# Shaping an antibody interface on a cro/C1-type helix-turn-helix protein

A glycine just past the end of a helix was the landmark of this site: with no side chain, it offered a binder only bare backbone. It belonged to the target, a bacterial HTH cro/C1-type domain-containing protein. All structures and binding changes described here were computed, not measured.

Target sequence: MDRGQRARLIRTTRTKLGLSQGEFANRFHVPVGTLRDWEQARATAPDFAIAYVRVIGQYPEMVAKAVA

Starting antibody Fv: VH: EVQLVESGAEVKKPGASVKVSCKASGYTFNDFIIHWVRQAPGQRLEWMGWINPLLDLTKYSQKFQDRVTITRDTSASTAYMELSSLRSEDTAIYYCARQLPVYDSDLGIWYNAGPGYWGQGTLVTVSS VL: QSALTQPASVSGSPGQSITISCTGTSSDLGEENGVSWFQQHPGKAPKLMLYDDSKRPSGVSSRFSGSKSGNTASLTISGLQAEDEADYYCSSITDDGKVVFGGGTKLTVL

Structure prediction before any mutation:
Amino acid sequence: MDRGQRARLIRTTRTKLGLSQGEFANRFHVPVGTLRDWEQARATAPDFAIAYVRVIGQYPEMVAKAVA
Amino acid sequence: EVQLVESGAEVKKPGASVKVSCKASGYTFNDFIIHWVRQAPGQRLEWMGWINPLLDLTKYSQKFQDRVTITRDTSASTAYMELSSLRSEDTAIYYCARQLPVYDSDLGIWYNAGPGYWGQGTLVTVSS
Amino acid sequence: QSALTQPASVSGSPGQSITISCTGTSSDLGEENGVSWFQQHPGKAPKLMLYDDSKRPSGVSSRFSGSKSGNTASLTISGLQAEDEADYYCSSITDDGKVVFGGGTKLTVL
């Protein structure tokens, strides 16, 4: 996945849950500035972040509890 | 088939509250946000708020945030919208609506577009 | 006032094309704020005609198309038909996850 596809995956996963960037950052422990850079494709989200985002998308309640 | 069936019409006096239900069927209730949208006679659509049933997360329009409460009962696959301190200008049809799922083949994921499935609407009349 | 501005009415003759505009701020209707369009006939619930600026749900005629440039989204209806006479609303999801609707546009087919 290129930087743009990674950005779109992250944004799509977040918005599916109805969360703002700040809310997503807080709930899943991603620095909000980093999240914004990823979503705007100013930086490339690394593979581990993409894996995390995919797990969030499938099991958001479980992940939120686990990292709380 | 996806269905959203709302509770029946209500007649209320000013100052009372109303609670409209939206029973979902034909899909996994927790997977989709439910919106509440109202429309007074001859007027525009107004978004009131939504609930993410999985996370029990709500967001409200600034206009309604002091008077609206949106809840759900996951075991009954039902969302609720309660509007308090009713006034005559709250006379409207109240709709629940669910997101439309779409597949992104490039990303290999499902995502959700705007509300594609609507309940039949509930008329709430507020009069003295 | 609605957060998204639409013309109050538009009209066209059968077979013509018309365009309905929807304008907002960059936080309400920017590049990242996907726009939906709804058709509503009198006494009926709204019907989703377009999502993500230009995509059509299954069963929506290809006569309905959409675009977005800057902070303005457009719905274009080609080959106007009598049944297209309805109210049309644009909508977007704002940066804070809330929803805004336009004030609606009444389309008259003359």

Numbering runs sequentially along each chain. H: and L: mark the antibody's heavy and light chains, and residues without a prefix are the target's.

In the starting model, CDR-H2 surrounded that glycine, Gly18. H:Trp50 lay against it, while H:Lys59 hydrogen-bonded to its backbone and formed a salt bridge with Glu23. H:Asn52 bonded to the backbone of Leu17, and H:Leu54, H:Leu55 and H:Leu57 together covered Leu17, Leu19, Pro60 and Glu61. CDR-H3 followed the target's first helix, where H:Asp104 and H:Asp106 paired with Arg8, and H:Leu107, H:Ile109 and H:Tyr111 spanned Gln5 to Thr12. This design served as the first running best.

## Salt bridges and packing in CDR-H2 and CDR-H3

Round 1 combined H:K59L with H:Y111F, which, going by the prediction, probably left the antibody binding far less tightly. The variant could not be placed reliably on the target, so its contacts were unknown. A leucine side chain cannot reproduce the lysine's bonds to Gly18 and Glu23, and phenylalanine lacks the hydroxyl of the tyrosine that lay on Thr12. Because the swaps came together, neither could be blamed alone.

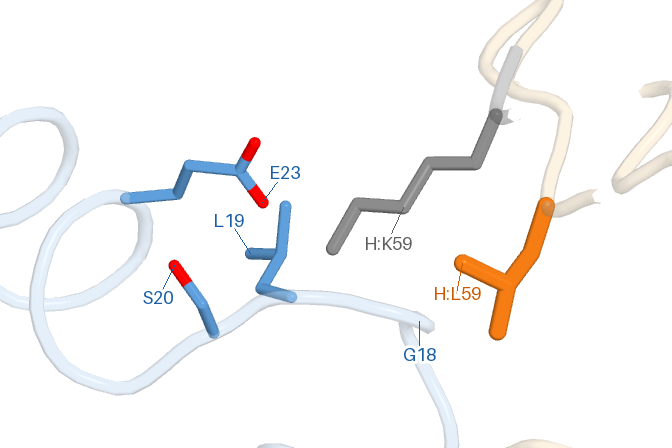
H:K59L near target Gly18, Leu19, Ser20 and Glu23, with the old side chain gray, the new one orange and the target residues blue. Dashes in these pictures mark polar contacts in a single prediction; the description keeps to bonds found in a majority of the models.

In round 2, H:L55R and H:D104Q rendered the antibody much less potent in predicted binding. Again no dependable arrangement emerged. The first swap put a charge where leucine had rested on Leu17, Pro60 and Glu61, and the second removed a charge that had paired with Arg8. Either or both could have been responsible.

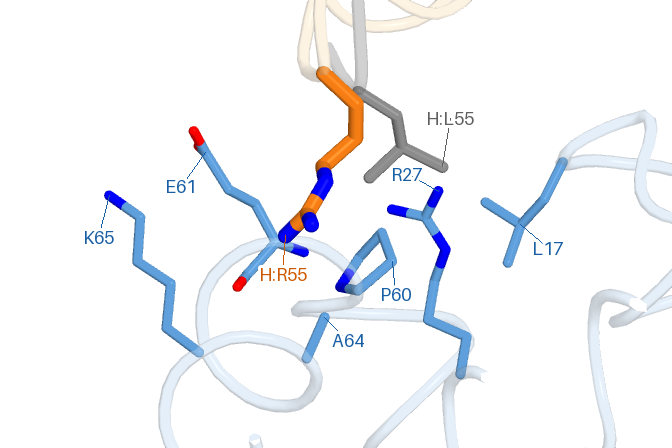
H:L55R, laid onto the earlier design's pose, near target Leu17, Arg27, Pro60 and Glu61.

## Around the Gly18 loop

The bottom line on round 3, H:L57Y, was poorer predicted binding. Leucine had sat against Leu19. Tyrosine kept that contact and also reached Glu23, touching it and forming a hydrogen bond. The added contacts did not explain the loss, although a bulky ring beside the acid that served H:Lys59 may have been awkward to accommodate.

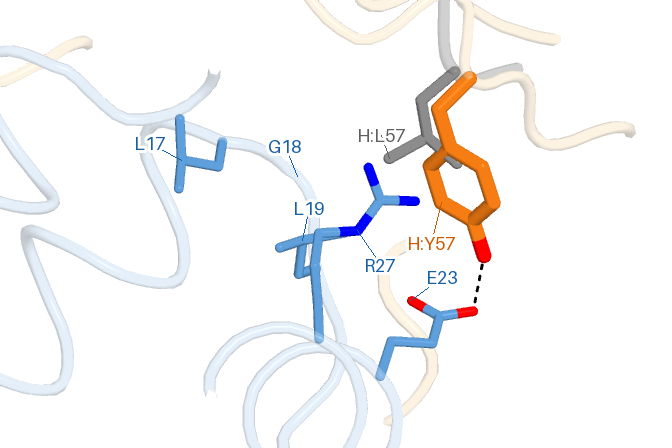
H:L57Y beside target Leu19, Glu23 and Arg27.

Round 4 tried H:K59T, which on this prediction would make binding weaker. Threonine preserved the hydrogen bond to the Gly18 backbone but, being short and neutral, gave up the salt bridge to Glu23. Elsewhere, contacts shifted both ways: H:Ile33 met Leu17, for example, while H:Leu55 left it and H:Leu54 left Pro60. The lost charge was a plausible cause, consistent with round 1.

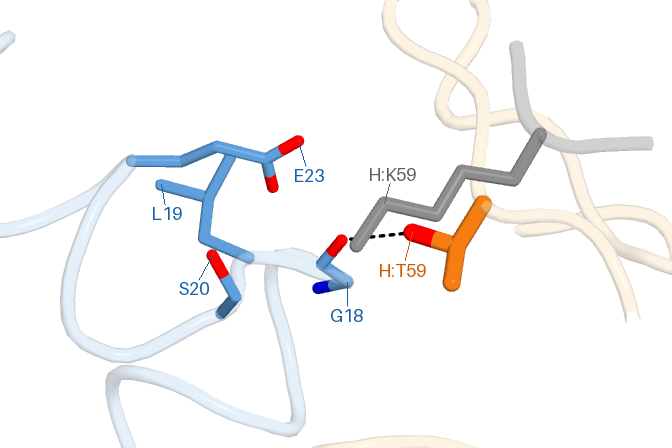
H:K59T beside target Gly18, Ser20 and Glu23.

In round 5, the CDR-H1 swap H:I33Q probably left modelled binding about as tight as before. Isoleucine had only grazed Lys16, Leu17 and Gly18, and glutamine did likewise while also brushing Thr15. H:Leu107 gained a backbone hydrogen bond to Arg54, and H:Leu55 slipped off Leu17. So marginal a position apparently accepted either chemistry. The swap was not kept.

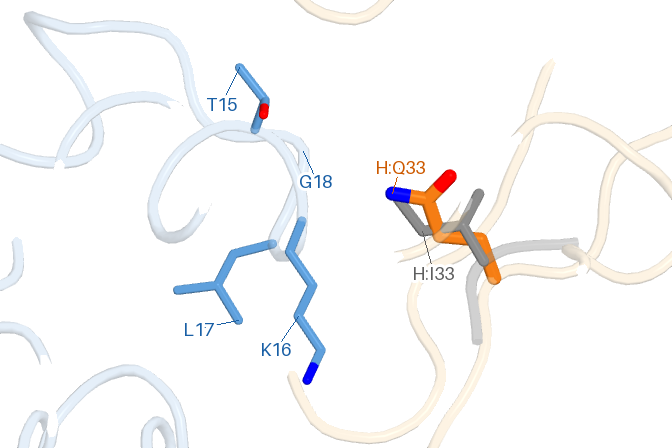
H:I33Q near target Thr15, Lys16, Leu17 and Gly18.

## Leu17 and the Pro60 patch

Round 6 introduced H:N52D, which rendered the antibody a far less potent binder in the calculation. Asparagine had hydrogen-bonded to the Leu17 backbone, whereas the aspartate variant gave no trustworthy complex. The two side chains are nearly identical in shape, but asparagine can donate a hydrogen bond and charged aspartate can only accept. If the partner was a backbone carbonyl, the swap turned an attraction into a repulsion.

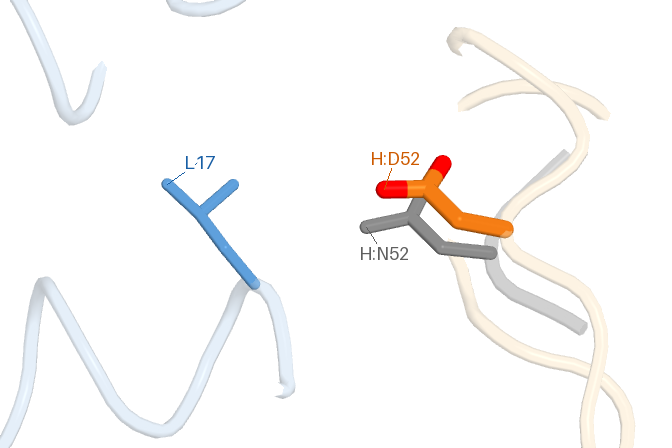
H:N52D, laid onto the earlier design's pose, beside target Leu17.

For H:L55N in round 7, the bottom line was much poorer predicted binding. Leucine had bridged Leu17, Pro60 and Glu61, while asparagine engaged only Glu61, through contact and a hydrogen bond. The bond from H:Asn52 to Leu17 also disappeared. A new polar interaction seemed a poor trade for nonpolar packing that may also have steadied the loop.

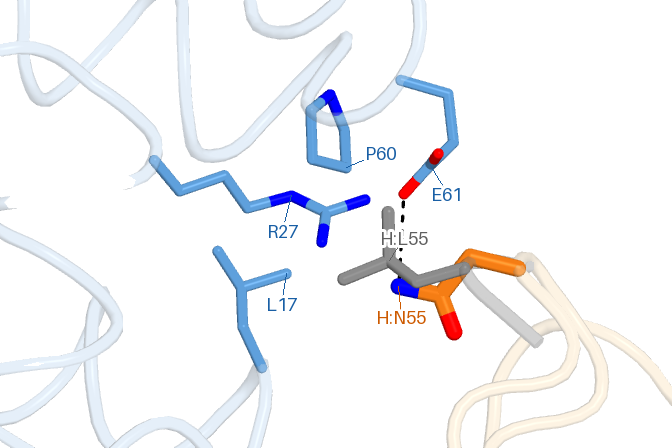
H:L55N among target Leu17, Arg27, Pro60 and Glu61.

## Aliphatic contacts at Leu9 and Leu19

On the prediction for round 8, H:I109V would make binding little different. Isoleucine had lain on Leu9 and Thr12, and valine, one carbon smaller, retained only Leu9. This suggested that the position's contact with Thr12 contributed little. The running best kept isoleucine.

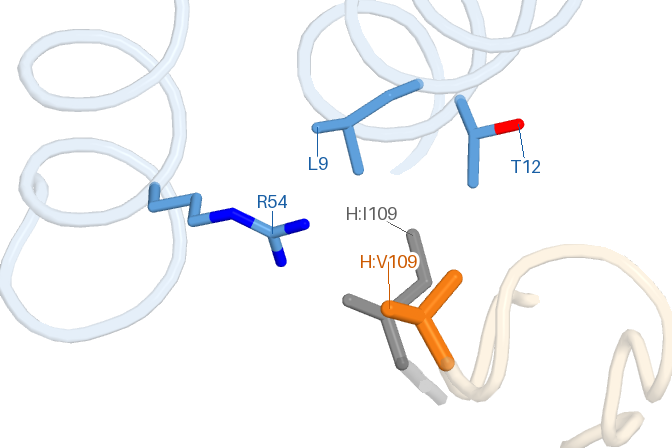
H:I109V near target Leu9, Thr12 and Arg54.

Round 9 made the swap H:L57V, which probably left the modelled antibody holding the target about as tightly. Valine still reached Leu19. Farther away, the H:Leu107 backbone bonded to Arg54 and H:Asp106 parted from Arg8. Together with round 3, this implied that a modest aliphatic group was enough here. The starting design remained the running best.

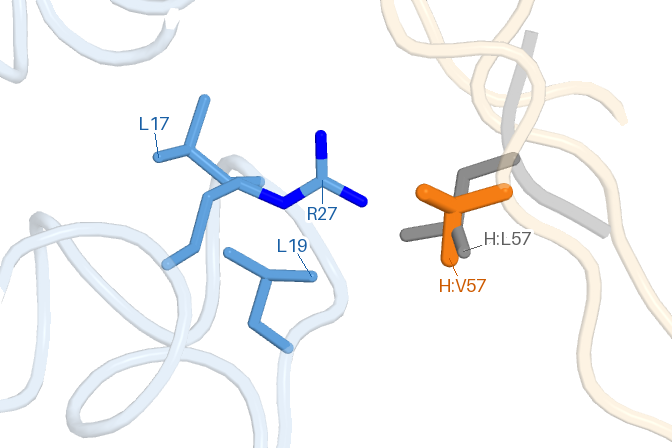
H:L57V near target Leu17, Leu19 and Arg27.

## The helix end, Thr15 to Leu17

In round 10, H:N52M was predicted to render the antibody far less potent at binding. No reliable placement was found. Methionine is neutral, so the charge introduced in round 6 could not be the only way to upset this position. Both replacements lacked the amide that had bonded to the Leu17 backbone, which was the simplest shared explanation.

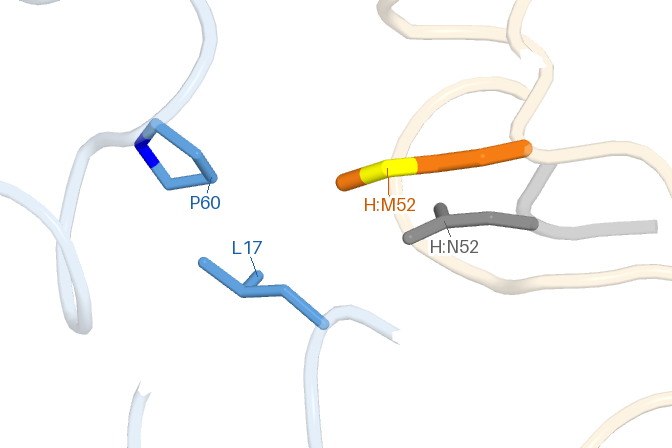
H:N52M beside target Leu17 and Pro60.

Round 11 brought H:P101L in CDR-H3, and the bottom line was improved binding in the model. Proline had made no lasting contact, but leucine settled against Lys16, whose long hydrocarbon stem can suit a nonpolar neighbor. H:Gln99 also gained a hydrogen bond to the Lys16 backbone, perhaps because removing proline let the loop adjust. These gains apparently outweighed losing the contacts of H:Asp106 with Arg8 and H:Tyr111 with Thr12. The variant became the running best.

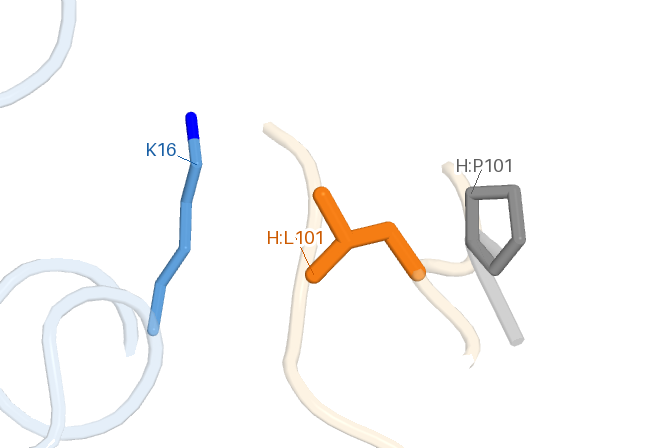
H:P101L beside target Lys16.

Round 12 added H:N112R, which by this prediction would make binding much weaker. Asparagine had skimmed Thr15 and Lys16. Arginine pressed against both and bonded to the Thr15 backbone, while H:Leu55 lost Pro60. The contacts alone hardly accounted for so large a drop, though a bulky positive group next to a lysine could have been costly.

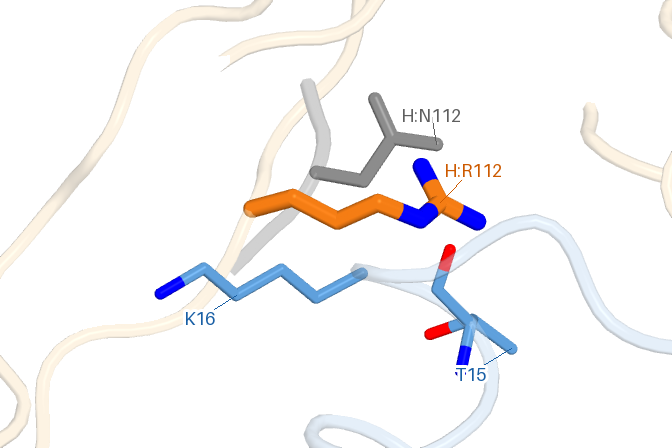
H:N112R beside target Thr15 and Lys16.

## The tip of CDR-H2

H:L55E, in round 13, probably left the antibody less tightly bound, as computed. Glutamate abandoned the leucine's patch of Leu17, Pro60 and Glu61 for a salt bridge with Arg27, and H:Trp110 picked up Lys16. As in round 7, a polar partnership seemed unable to replace the nonpolar cover. Leucine stayed.

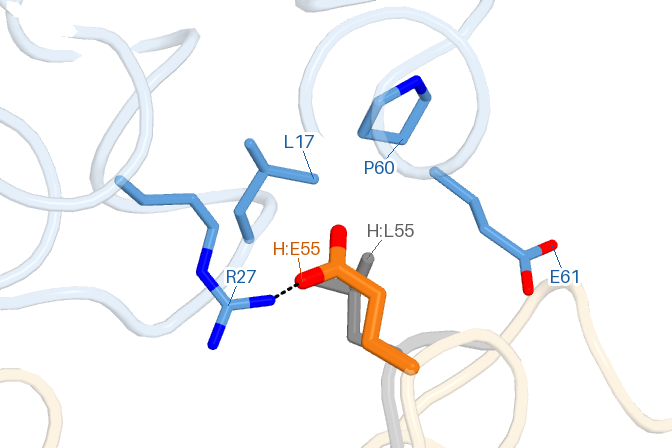
H:L55E among target Leu17, Arg27, Pro60 and Glu61.

In round 14, H:L54G rendered the antibody more potent in predicted binding. Leucine had leaned on Pro60 and Glu61, whereas glycine scarcely reached Glu61, and neighboring H:Leu55 lost its contact with that residue. Reduced contact did not itself explain the gain. Glycine may have relaxed the turn, or spared a charged glutamate from nonpolar crowding. The swap joined H:P101L in the running best.

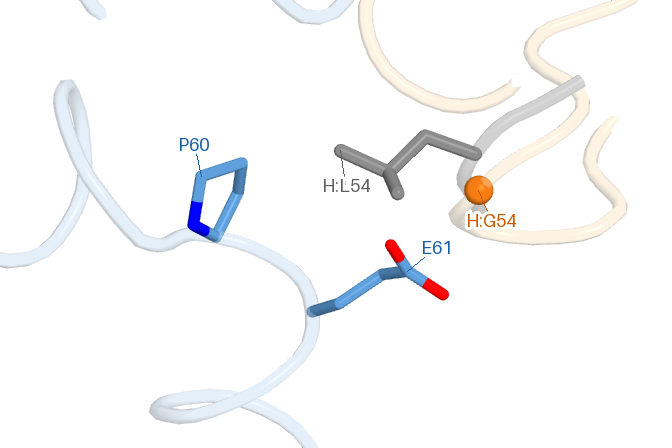
H:L54G beside target Pro60 and Glu61.

Round 15 tested H:N52E, with poorer computed binding as the bottom line. Glutamate rested on Leu17 without the backbone hydrogen bond, and a new bond from the L:Asp95 backbone to Arg14 evidently did not compensate. The setback was milder than with aspartate or methionine, but the surrounding design had changed, so the comparison was loose. Asparagine was retained.

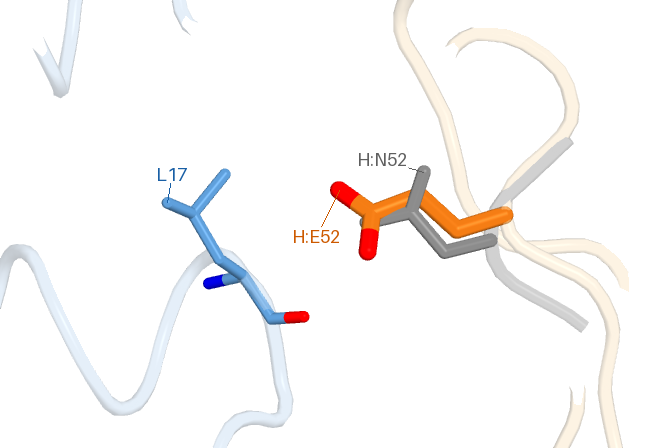
H:N52E beside target Leu17.

## CDR-H3 beside Thr12

Round 16 paired H:Y111A with H:P115L, and on this prediction they would make binding stronger. The tyrosine, by then back against Thr12, gave way to an alanine that only brushed it. Neither proline nor leucine at H:115 made steady contact with the target. The contacts therefore offered no explanation. A change in the shape or flexibility of CDR-H3 was possible, but neither swap could be credited separately. Both were kept.

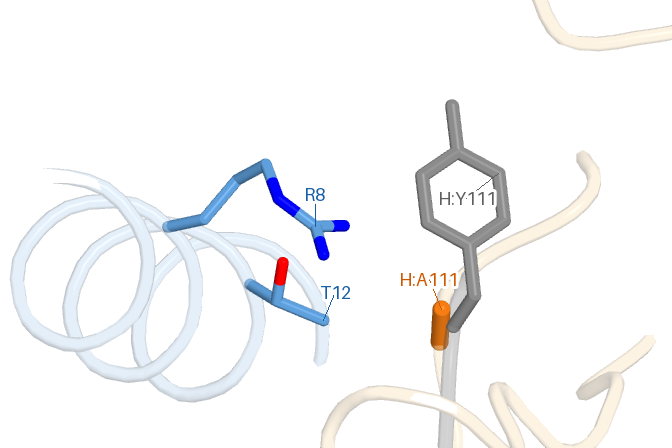
H:Y111A near target Arg8 and Thr12.

## The whole interface

The best design overall carried H:L54G, H:P101L, H:Y111A and H:P115L. It was predicted to bind far better than the start, and its interface was modelled with confidence.

Final antibody Fv: VH: EVQLVESGAEVKKPGASVKVSCKASGYTFNDFIIHWVRQAPGQRLEWMGWINPGLDLTKYSQKFQDRVTITRDTSASTAYMELSSLRSEDTAIYYCARQLLVYDSDLGIWANAGLGYWGQGTLVTVSS VL: QSALTQPASVSGSPGQSITISCTGTSSDLGEENGVSWFQQHPGKAPKLMLYDDSKRPSGVSSRFSGSKSGNTASLTISGLQAEDEADYYCSSITDDGKVVFGGGTKLTVL

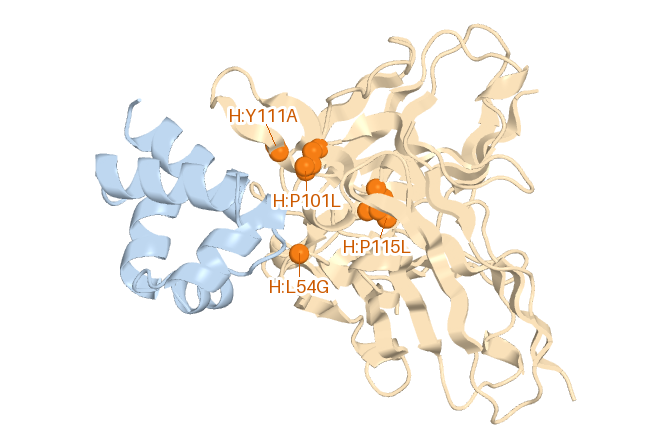
The whole final complex, with the target pale blue, the antibody pale orange and the side chains that differ from the start as orange spheres.

The predictions favored a binder that recognized the target's backbone from Lys16 to Gly18. That meant a neutral amide at H:52 for Leu17, and a long positive side chain at H:59 to reach both Gly18 and Glu23. H:Trp50 covered the glycine and H:Gln99 bonded to Lys16, though neither was varied. Around these, the models preferred aliphatic groups: leucine at H:55 for Pro60, leucine or valine at H:57 for Leu19, leucine at H:101 for Lys16, and isoleucine or valine at H:109 for Leu9.

Other final contacts were never tested in isolation. H:Asp104 paired with Arg8, L:Glu32 paired with Arg11, and H:Asn30 bonded to Glu61. H:Leu107 lay across Gln5, Arg8 and Leu9, with its backbone bonded to Arg54.

The predictions also favored glycine at H:54, and alanine at H:111 together with leucine at H:115. They disfavored replacing H:Asn52, removing the charge at H:59, and placing polar residues at H:55, tyrosine at H:57 or arginine at H:112. Several of those swaps created a hydrogen bond or salt bridge and still weakened predicted binding, so on this target a new contact had to be weighed against whatever it displaced.